# Fitting an antibody to an RpiR family regulator

How can an antibody grip a surface where charged side chains sit among small residues and exposed backbone? Any polar group it covers gives up water and needs a suitable partner in return. That is the problem at this mostly helical site on the RpiR family transcriptional regulator of Ligilactobacillus saerimneri.

Target sequence: MNDQNIINVIYSKLAGMRPTDQKIAQVLLEDPTRAVDFTISQLARLATVSDASVTRFCKSLALTGFHQLKIELAKAANDQTNYYQQVNADNIQKSIG

Starting antibody Fv: VH: QVQLVQSGAEVKKPGSSVKVSCKASGYTFTDFEMHWVRQAPGQGLEWMGWIFPLFDETQYNEKFKGRVTITADKSTSTAYMELSSLRSEDTAVYYCARIDDGDEYWGQGTTVTVSS VL: DIQMTQSPSSLSASVGDRVTITCKASQNISKFLAWYQQKPGKAPKSLISSASKLISGVPSRFSGSGSGTDFTLTISSLQPEDFATYFCQQDYSDAITFGQGTKVEIK

Predicted complex (target, then binder):
């Protein structure tokens, strides 16, 4: 699987994020497969932030905005499904490529 | 090319209001925060607040809350800052700015002079 | 609000000198600090973002470093065009704040 998908990028940056960005990231990381279906307002409400904050979060990840984030989440959801299936089967493999 | 063009200099009496405009071009106006920053003569920079035009959402520096109103007109790609109940210490150059990580643009500044 | 304190308030240096300006935040702001240059009568110009990321088009003699609360802007070899006032700025919180400025004068 691709170690550089957006979920892995969010994990790697989480500790260094602004507090508002961390709130958004935590919502996305709690259920990455369901995050694909969020609207911007649903994500903002769940994270207890404004819609503008979600847009700023996306730009902090070098994305153009929420639409591109949803595309990257959709890509990662396919990767996460394969990753979770592999982890459950093997219980050891951490290398992802 | 990104440009931020501000309205001209203003001379105001104490107790009045001023409204400064900032017309943006060369980018999608609604996609970015527009900030207002002022600088009194010989002093440092002071952030006043921002607007995100897509959502018409604002945040204000608490020092100015109650006296500052930031608005945007999406149809003209123009942001506005209105400061009311002017005092002599409000004499400053007022800037609009698109402040992004590594990609910043500033207006030319608008001098507002508050004198009796 | 997060207070940003710069040192020194002003300095005088010769062309070719190494100049160091510091900025201290009142709380941990991670790497969310920018440096600006401002010349008289002009709008500020961004030099450094994210504590150490050099802005495109800025000469490589400018560098930034720092962690948590303590940040440094360095000009490795001062040039005549570097005569200006320098500001730090945090955007860790939603309420942006600036340092009070450091005026660099050439002897």
């Amino acid at each position: 699987m691709n170690d550089q998908n957006i979920i892995n990028v969010i994990y790697s940056k989480l500790a260094g994020m602004r507090p508002t960005d961390q709130k958004i990231a935590q919502v996305l990381l709690e259920d990455p497969t369901r995050a694909v279906d969020f609207t911007i307002s649903q994500l903002a409400r769940l994270a207890t932030v404004s819609d503008a904050s979600v847009t700023r979060f996306c730009k902090s990840l070098a994305l153009t905005g929420f639409h591109q984030l949803k595309i990257e989440l959709a890509k990662a959801a396919n990767d996460q499904t394969n990753y979770y299936q592999q982890v459950n089967a093997d219980n050891i493999q951490k290398s992802i490529g | 090319q990104v440009q931020l063009v501000q309205s001209g200099a203003e001379v105001k009496k104490p107790g009045s209001s001023v409204k400064v405009s900032c017309k943006a071009s060369g980018y999608t106006f609604t996609d970015f925060e527009m900030h207002w920053v002022r600088q009194a003569p010989g002093q440092g920079l002071e952030w006043m607040g921002w607007i995100f035009p897509l959502f018409d959402e604002t945040q204000y520096n608490e020092k100015f809350k109650g006296r500052v109103t930031i608005t945007a007109d999406k149809s003209t790609s123009t942001a506005y800052m209105e400061l009311s109940s002017l005092r002599s210490e409000d004499t400053a150059v007022y800037y609009c700015a698109r402040i992004d990580d590594g990609d910043e643009y500033w207006g030319q500044g608008t001098t507002v002079t508050v004198s009796s | 609000d997060i207070q940003m304190t710069q040192s020194p308030s002003s300095l005088s240096a010769s062309v070719g000198d190494r100049v160091t300006i510091t900025c201290k935040a009142s709380q941990n702001i991670s790497k969310f600090l920018a440096w600006y240059q401002q010349k008289p009568g002009k709008a500020p110009k961004s030099l450094i973002s994210s504590a150490s990321k050099l802005i495109s088009g800025v000469p490589s003699r400018f560098s930034g470093s720092g962690s948590g609360t303590d940040f440094t802007l360095t000009i490795s070899s001062l040039q005549p065009e570097d005569f200006a006032t320098y500001f730090c700025q945090q955007d860790y919180s939603d309420a942006i704040t600036f340092g009070q400025g450091t005026k660099v004068e050439i002897k």

All structures and binding effects here are computed predictions rather than measurements. The prefixes H: and L: mark the antibody's heavy and light chains, and unprefixed residues belong to the target. Numbering is sequential along each chain.

## Candidate 1

What does H:p.Phe52Thr + H:p.Phe55Asn do to the starting design?

It is predicted to impair binding. The original CDR-H2 rings together cover Ile40, Asp51, Ala52 and Thr55. Smaller polar groups plausibly lose that cover, but the candidate cannot be placed reliably, and the starting design stays.

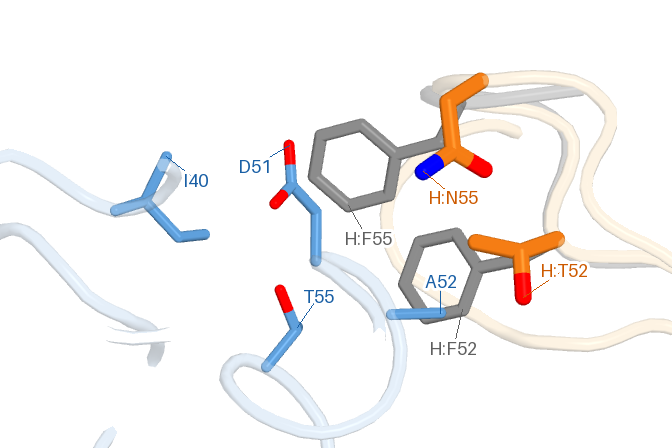
H:p.Phe52Thr + H:p.Phe55Asn overlaid on the earlier pose, with old side chains gray, new ones orange, and target Ile40, Asp51, Ala52 and Thr55 blue. Throughout, dashed lines are the polar contacts of just the one model drawn; some don't hold up in repeat predictions, and the text doesn't count them.

## Candidate 2

How does L:p.Ser30Asn + L:p.Phe32His fare in CDR-L1?

The pair is predicted to improve binding and becomes the working design. L:Ser30 only grazes Gly16, while L:Phe32 lies against Gly16, Met17 and Arg18. Both replacements hydrogen-bond to the Gly16 backbone, and L:His32 still rests on Arg18. Satisfying exposed backbone probably helps, though neither substitution is tested alone.

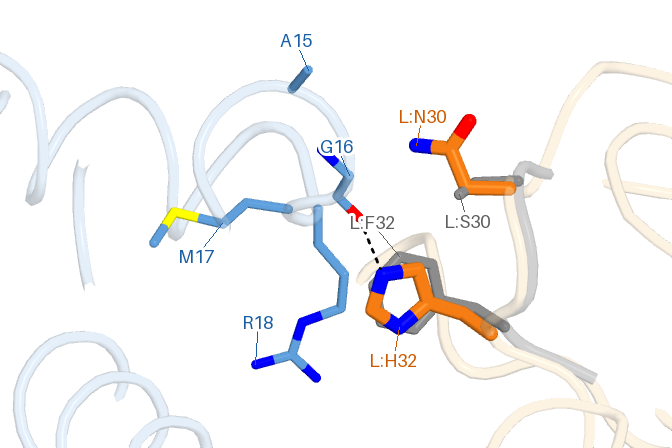
L:p.Ser30Asn + L:p.Phe32His beside Ala15, Gly16, Met17 and Arg18.

## Candidate 3

What comes of H:p.Phe32Trp + H:p.Phe52Tyr?

The change is predicted to be neutral and is not kept. Like the phenylalanines before them, H:Trp32 meets Lys59, and H:Tyr52 meets Ala52 and Thr55. The larger side chains find no new partners.

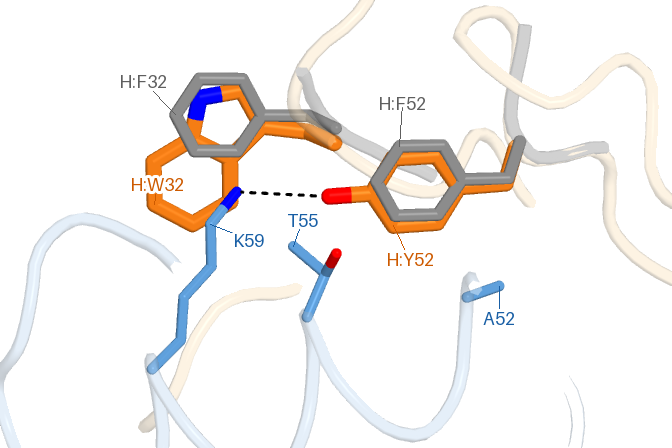
H:p.Phe32Trp + H:p.Phe52Tyr with Ala52, Thr55 and Lys59.

## Candidate 4

What happens in CDR-H3 with H:p.Ile99Leu + H:p.Asp100Glu?

This pair is predicted to stabilize the complex and is carried forward. Neither original residue touches the target consistently, nor does H:Leu99. H:Glu100, however, lies against Lys59 and forms a salt bridge with it. Its extra methylene probably brings the carboxylate within reach.

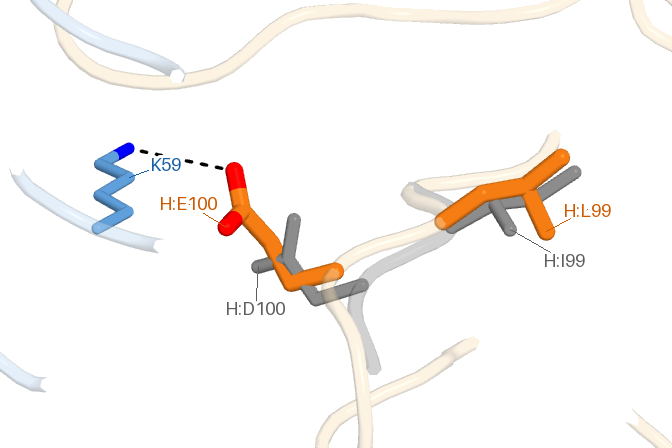
H:p.Ile99Leu + H:p.Asp100Glu near Lys59.

## Candidate 5

Where does H:p.Phe52Ala + H:p.Phe55Tyr + L:p.Tyr92Phe lead?

Predicted binding is about unchanged, so the working design stands. H:Ala52 gives up most of the ring's packing, while H:Tyr55 adds contact with Ile40 and a hydrogen bond to Thr55. L:Phe92 still covers Arg18 and Pro19 but loses a backbone hydrogen bond to Arg18. Elsewhere, H:Phe32 leaves Lys59, and H:Glu57 trades its Ser50 bond for one to the backbone of like-charged Asp51. Gains and losses may cancel.

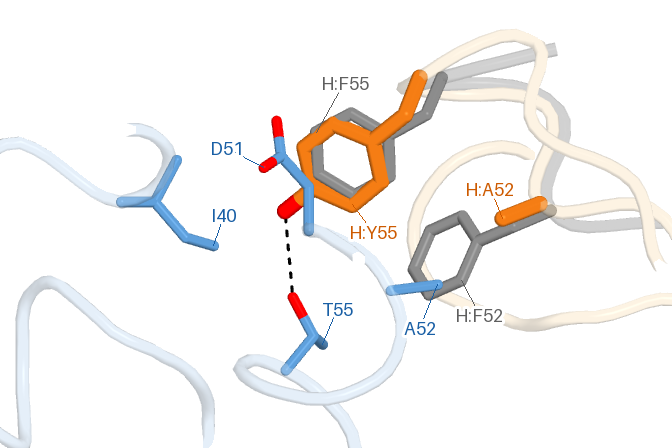
H:p.Phe52Ala + H:p.Phe55Tyr with Ile40, Asp51, Ala52 and Thr55.

## Candidate 6

What is the effect of H:p.Phe52Val + L:p.Asp94Pro?

It is predicted to be strongly deleterious and is dropped. In the working design, H:Phe52 covers Ala52 and Thr55, and L:Asp94 forms a salt bridge with Arg18. No dependable arrangement emerges for the candidate. Since candidate 5 tolerates losing that ring, suspicion falls on the lost charge or proline's constraint on CDR-L3, without clearing valine.

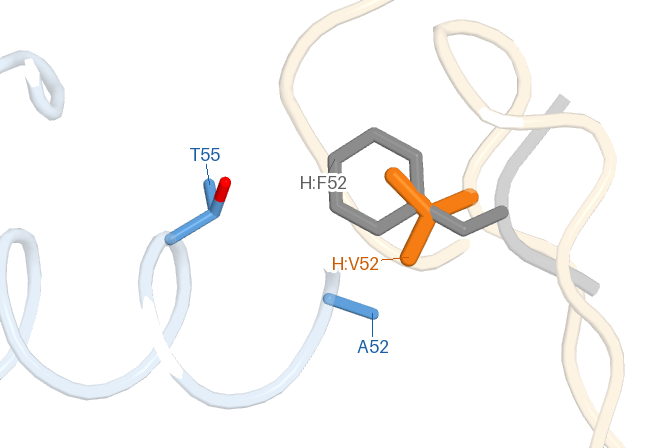
H:p.Phe52Val beside Ala52 and Thr55.

## Candidate 7

How does the complex respond to H:p.Phe32Val + H:p.Phe55Asp + L:p.Asp91Glu?

This candidate is far less likely to bind, by the model, and is set aside. The substitutions remove rings from Lys59 and from Asp51 and Ala52, and alter a residue whose backbone bonds to Arg18. The new contacts are uncertain, but a carboxylate facing Asp51 could be repelled.

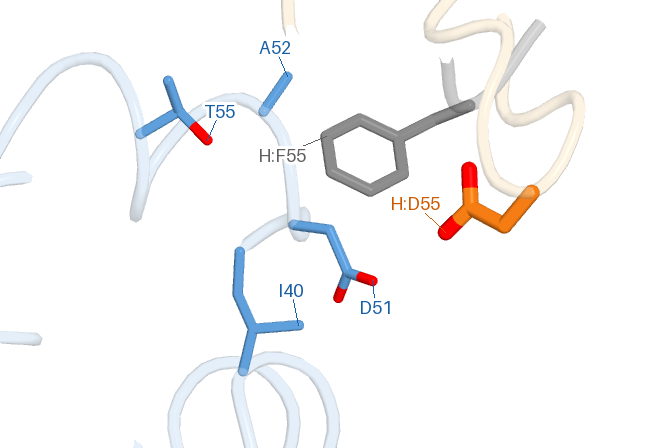
H:p.Phe55Asp with Ile40, Asp51, Ala52 and Thr55.

## Candidate 8

What about L:p.His32Asp + L:p.Tyr92Ser?

The pair is predicted to diminish binding sharply and is discarded. L:His32 bonds to the Gly16 backbone, both rings lie against Arg18, and L:Tyr92 also covers Pro19. Short side chains probably cannot replace those broad surfaces, although the model offers no trustworthy geometry to check.

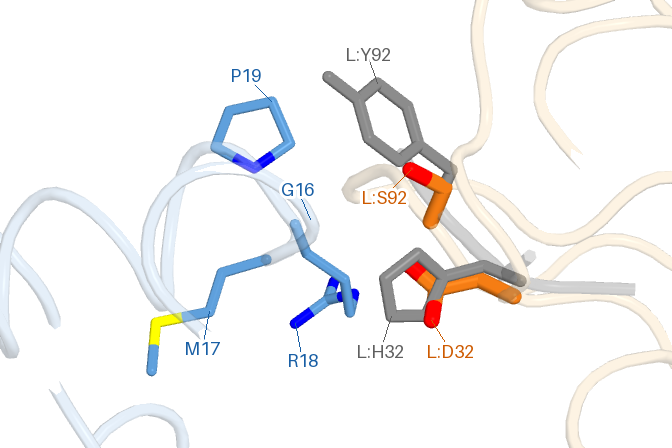
L:p.His32Asp + L:p.Tyr92Ser overlaid on the earlier pose, with Gly16, Met17, Arg18 and Pro19.

## Candidate 9

What follows from H:p.Phe52Gln + H:p.Leu54Met + L:p.Ser93Asp?

Together they are predicted to boost binding, and all enter the working design. H:Gln52 keeps contact with Ala52 but not Thr55. H:Met54, like the leucine, has no lasting partner, and L:Asp93 loses serine's faint touch on Arg18. These contacts do not explain the gain.

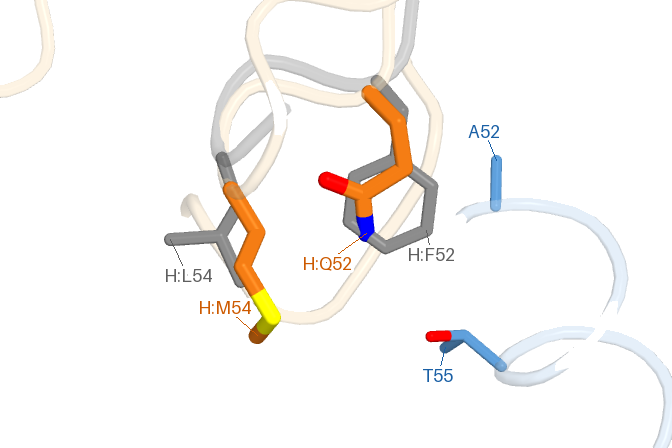
H:p.Phe52Gln + H:p.Leu54Met near Ala52 and Thr55.

## Candidate 10

How does H:p.Phe32Ile + H:p.Phe55His compare?

It is predicted to destabilize the complex greatly and is not adopted. H:Ile32 merely brushes Lys59, where the ring makes fuller contact. H:His55 retains Ile40 and Asp51 but loses Ala52. H:Glu57 also shifts from Ser50 toward Asp51. Thinner packing may outweigh a new salt bridge between L:Asp91 and Arg56.

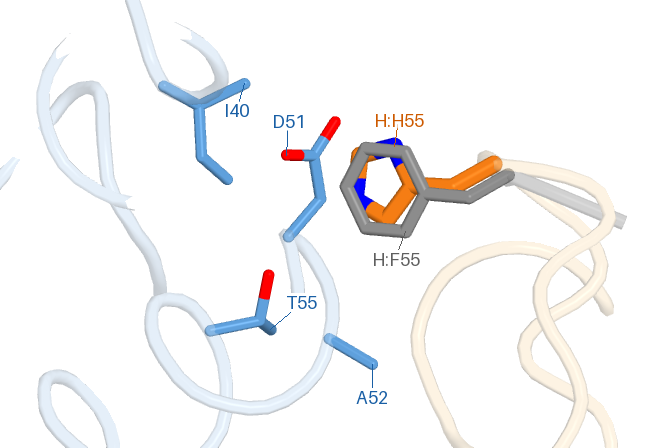
H:p.Phe55His with Ile40, Asp51, Ala52 and Thr55.

## Candidate 11

What does the model make of H:p.Glu57Lys + L:p.Tyr92Phe + L:p.Asp94Ala?

The combination is predicted to impair binding severely and is dropped. H:Glu57 hydrogen-bonds to Ser50 and the Ala52 backbone, L:Tyr92 covers Arg18 and Pro19, and L:Asp94 skims Arg18 and Thr20. The replacements cannot be positioned with confidence. Lysine's inability to accept hydrogen bonds is one plausible cause.

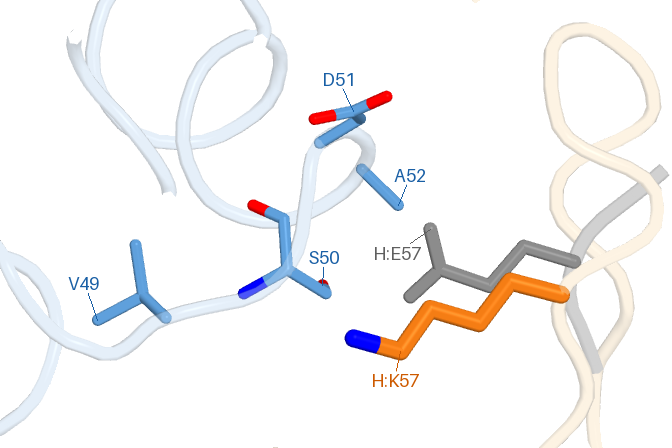
H:p.Glu57Lys overlaid on the earlier pose, with Val49, Ser50, Asp51 and Ala52.

## Candidate 12

What happens in CDR-L3 with L:p.Tyr92Leu + L:p.Asp94Gly?

By the model, the antibody is much less likely to bind, so the working design stays. The ring over Arg18 and Pro19 goes, as does the acid near Arg18 and Thr20, and no convincing complex forms. Leucine lacks a flat face and glycine may loosen the loop, so either could contribute.

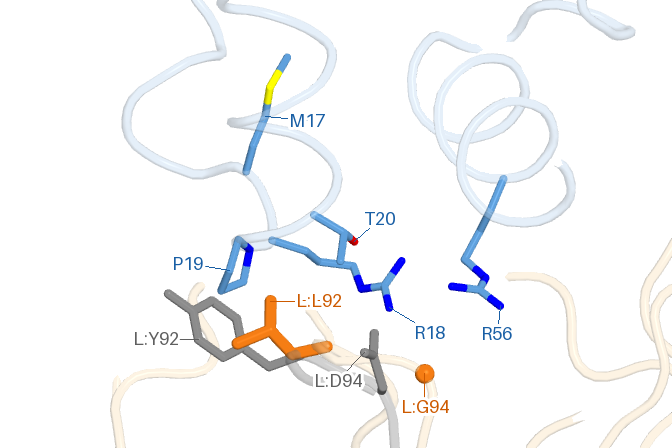
L:p.Tyr92Leu + L:p.Asp94Gly overlaid on the earlier pose, with Arg18, Pro19, Thr20 and Arg56.

## Candidate 13

How does H:p.Asp31Tyr + L:p.Asp94Asn turn out?

It is predicted to diminish binding and is not kept. H:Tyr31 preserves the backbone hydrogen bond to Lys59, and L:Asn94 replaces glancing contacts with hydrogen bonds to Thr20 and Arg56. The contacts do not account for the loss, but removing negative charge near basic residues might.

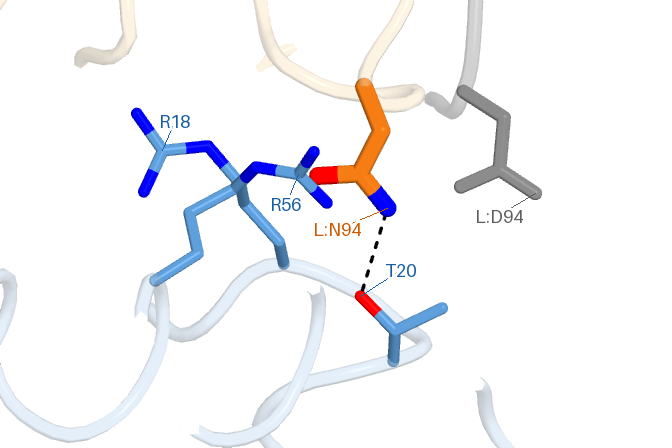
L:p.Asp94Asn with Arg18, Thr20 and Arg56.

## Candidate 14

What results from H:p.Glu33Gln + H:p.Phe55Leu?

The pair is predicted to be highly deleterious and is left behind. The H:Glu33 salt bridge to Arg56 gives way to a hydrogen bond and packing, and H:Leu55 misses Ile40. H:Glu100 also loses its salt bridge to Lys59. Weaker charge pairing and shorter reach may both matter.

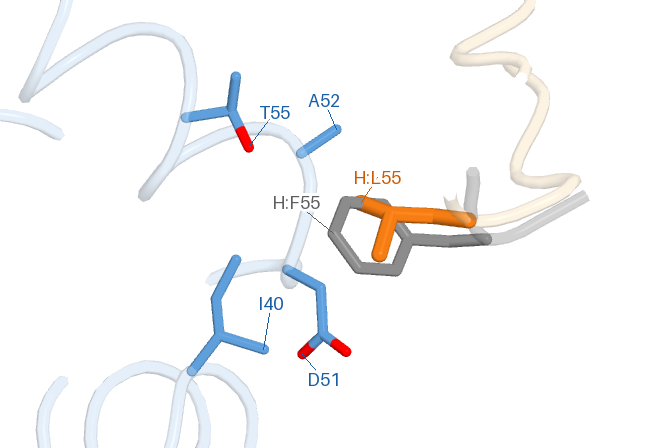
H:p.Phe55Leu with Ile40, Asp51, Ala52 and Thr55.

## Candidate 15

What does L:p.Asp91Glu + L:p.Tyr92Phe do?

It is predicted to destabilize the complex and is not adopted. L:Asp91 bonds to Arg18 through its backbone, whereas L:Glu91 hardly reaches it. L:Phe92 keeps the ring's packing and gains its own backbone bond to Arg18, so the contacts leave the loss largely unexplained.

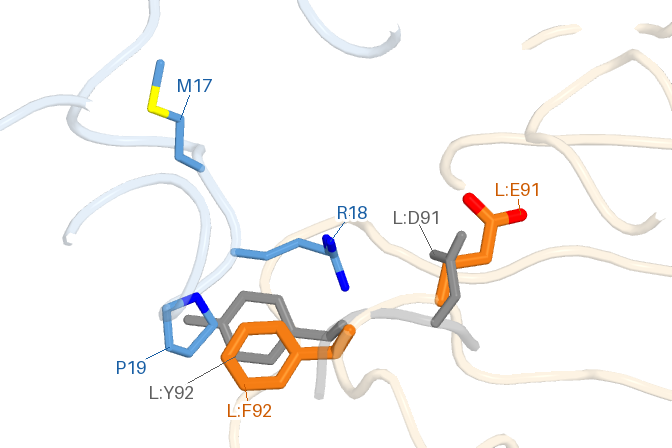
L:p.Asp91Glu + L:p.Tyr92Phe beside Met17, Arg18 and Pro19.

## What does this target want from a binder?

The best design is candidate 9, which also carries the substitutions of candidates 2 and 4. It has a confidently modelled interface and is predicted to bind far better than the start.

Final sequence: VH: QVQLVQSGAEVKKPGSSVKVSCKASGYTFTDFEMHWVRQAPGQGLEWMGWIQPMFDETQYNEKFKGRVTITADKSTSTAYMELSSLRSEDTAVYYCARLEDGDEYWGQGTTVTVSS VL: DIQMTQSPSSLSASVGDRVTITCKASQNINKHLAWYQQKPGKAPKSLISSASKLISGVPSRFSGSGSGTDFTLTISSLQPEDFATYFCQQDYDDAITFGQGTKVEIK

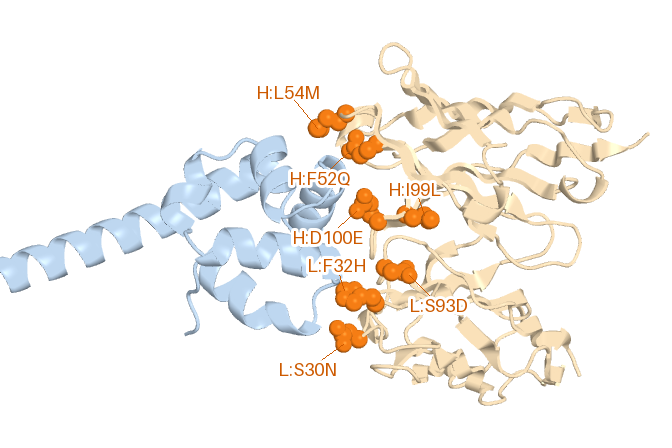
The whole final complex, with the target pale blue, the binder pale orange and side chains that differ from the start as orange spheres.

The predictions favor acids facing the target's basic helix residues, with H:Glu33 at Arg56 and H:Glu100 at Lys59. They also favor hydrogen-bond partners for exposed backbone: L:Asn30 and L:His32 at Gly16, and H:Glu57 at Ala52 as well as nearby Ser50. Rings appear to suit three patches, with H:Phe55 over Ile40, Asp51 and Ala52, H:Phe32 along Lys59, and L:Tyr92 over Arg18 and Pro19. The position held by H:Gln52 needs no ring.

Because substitutions come in groups, each preference is an inference. On that basis, the predictions argue against trading those three rings for smaller or aliphatic side chains, reversing the charge of H:Glu57, lengthening L:Asp91, or neutralizing H:Glu33 or L:Asp94.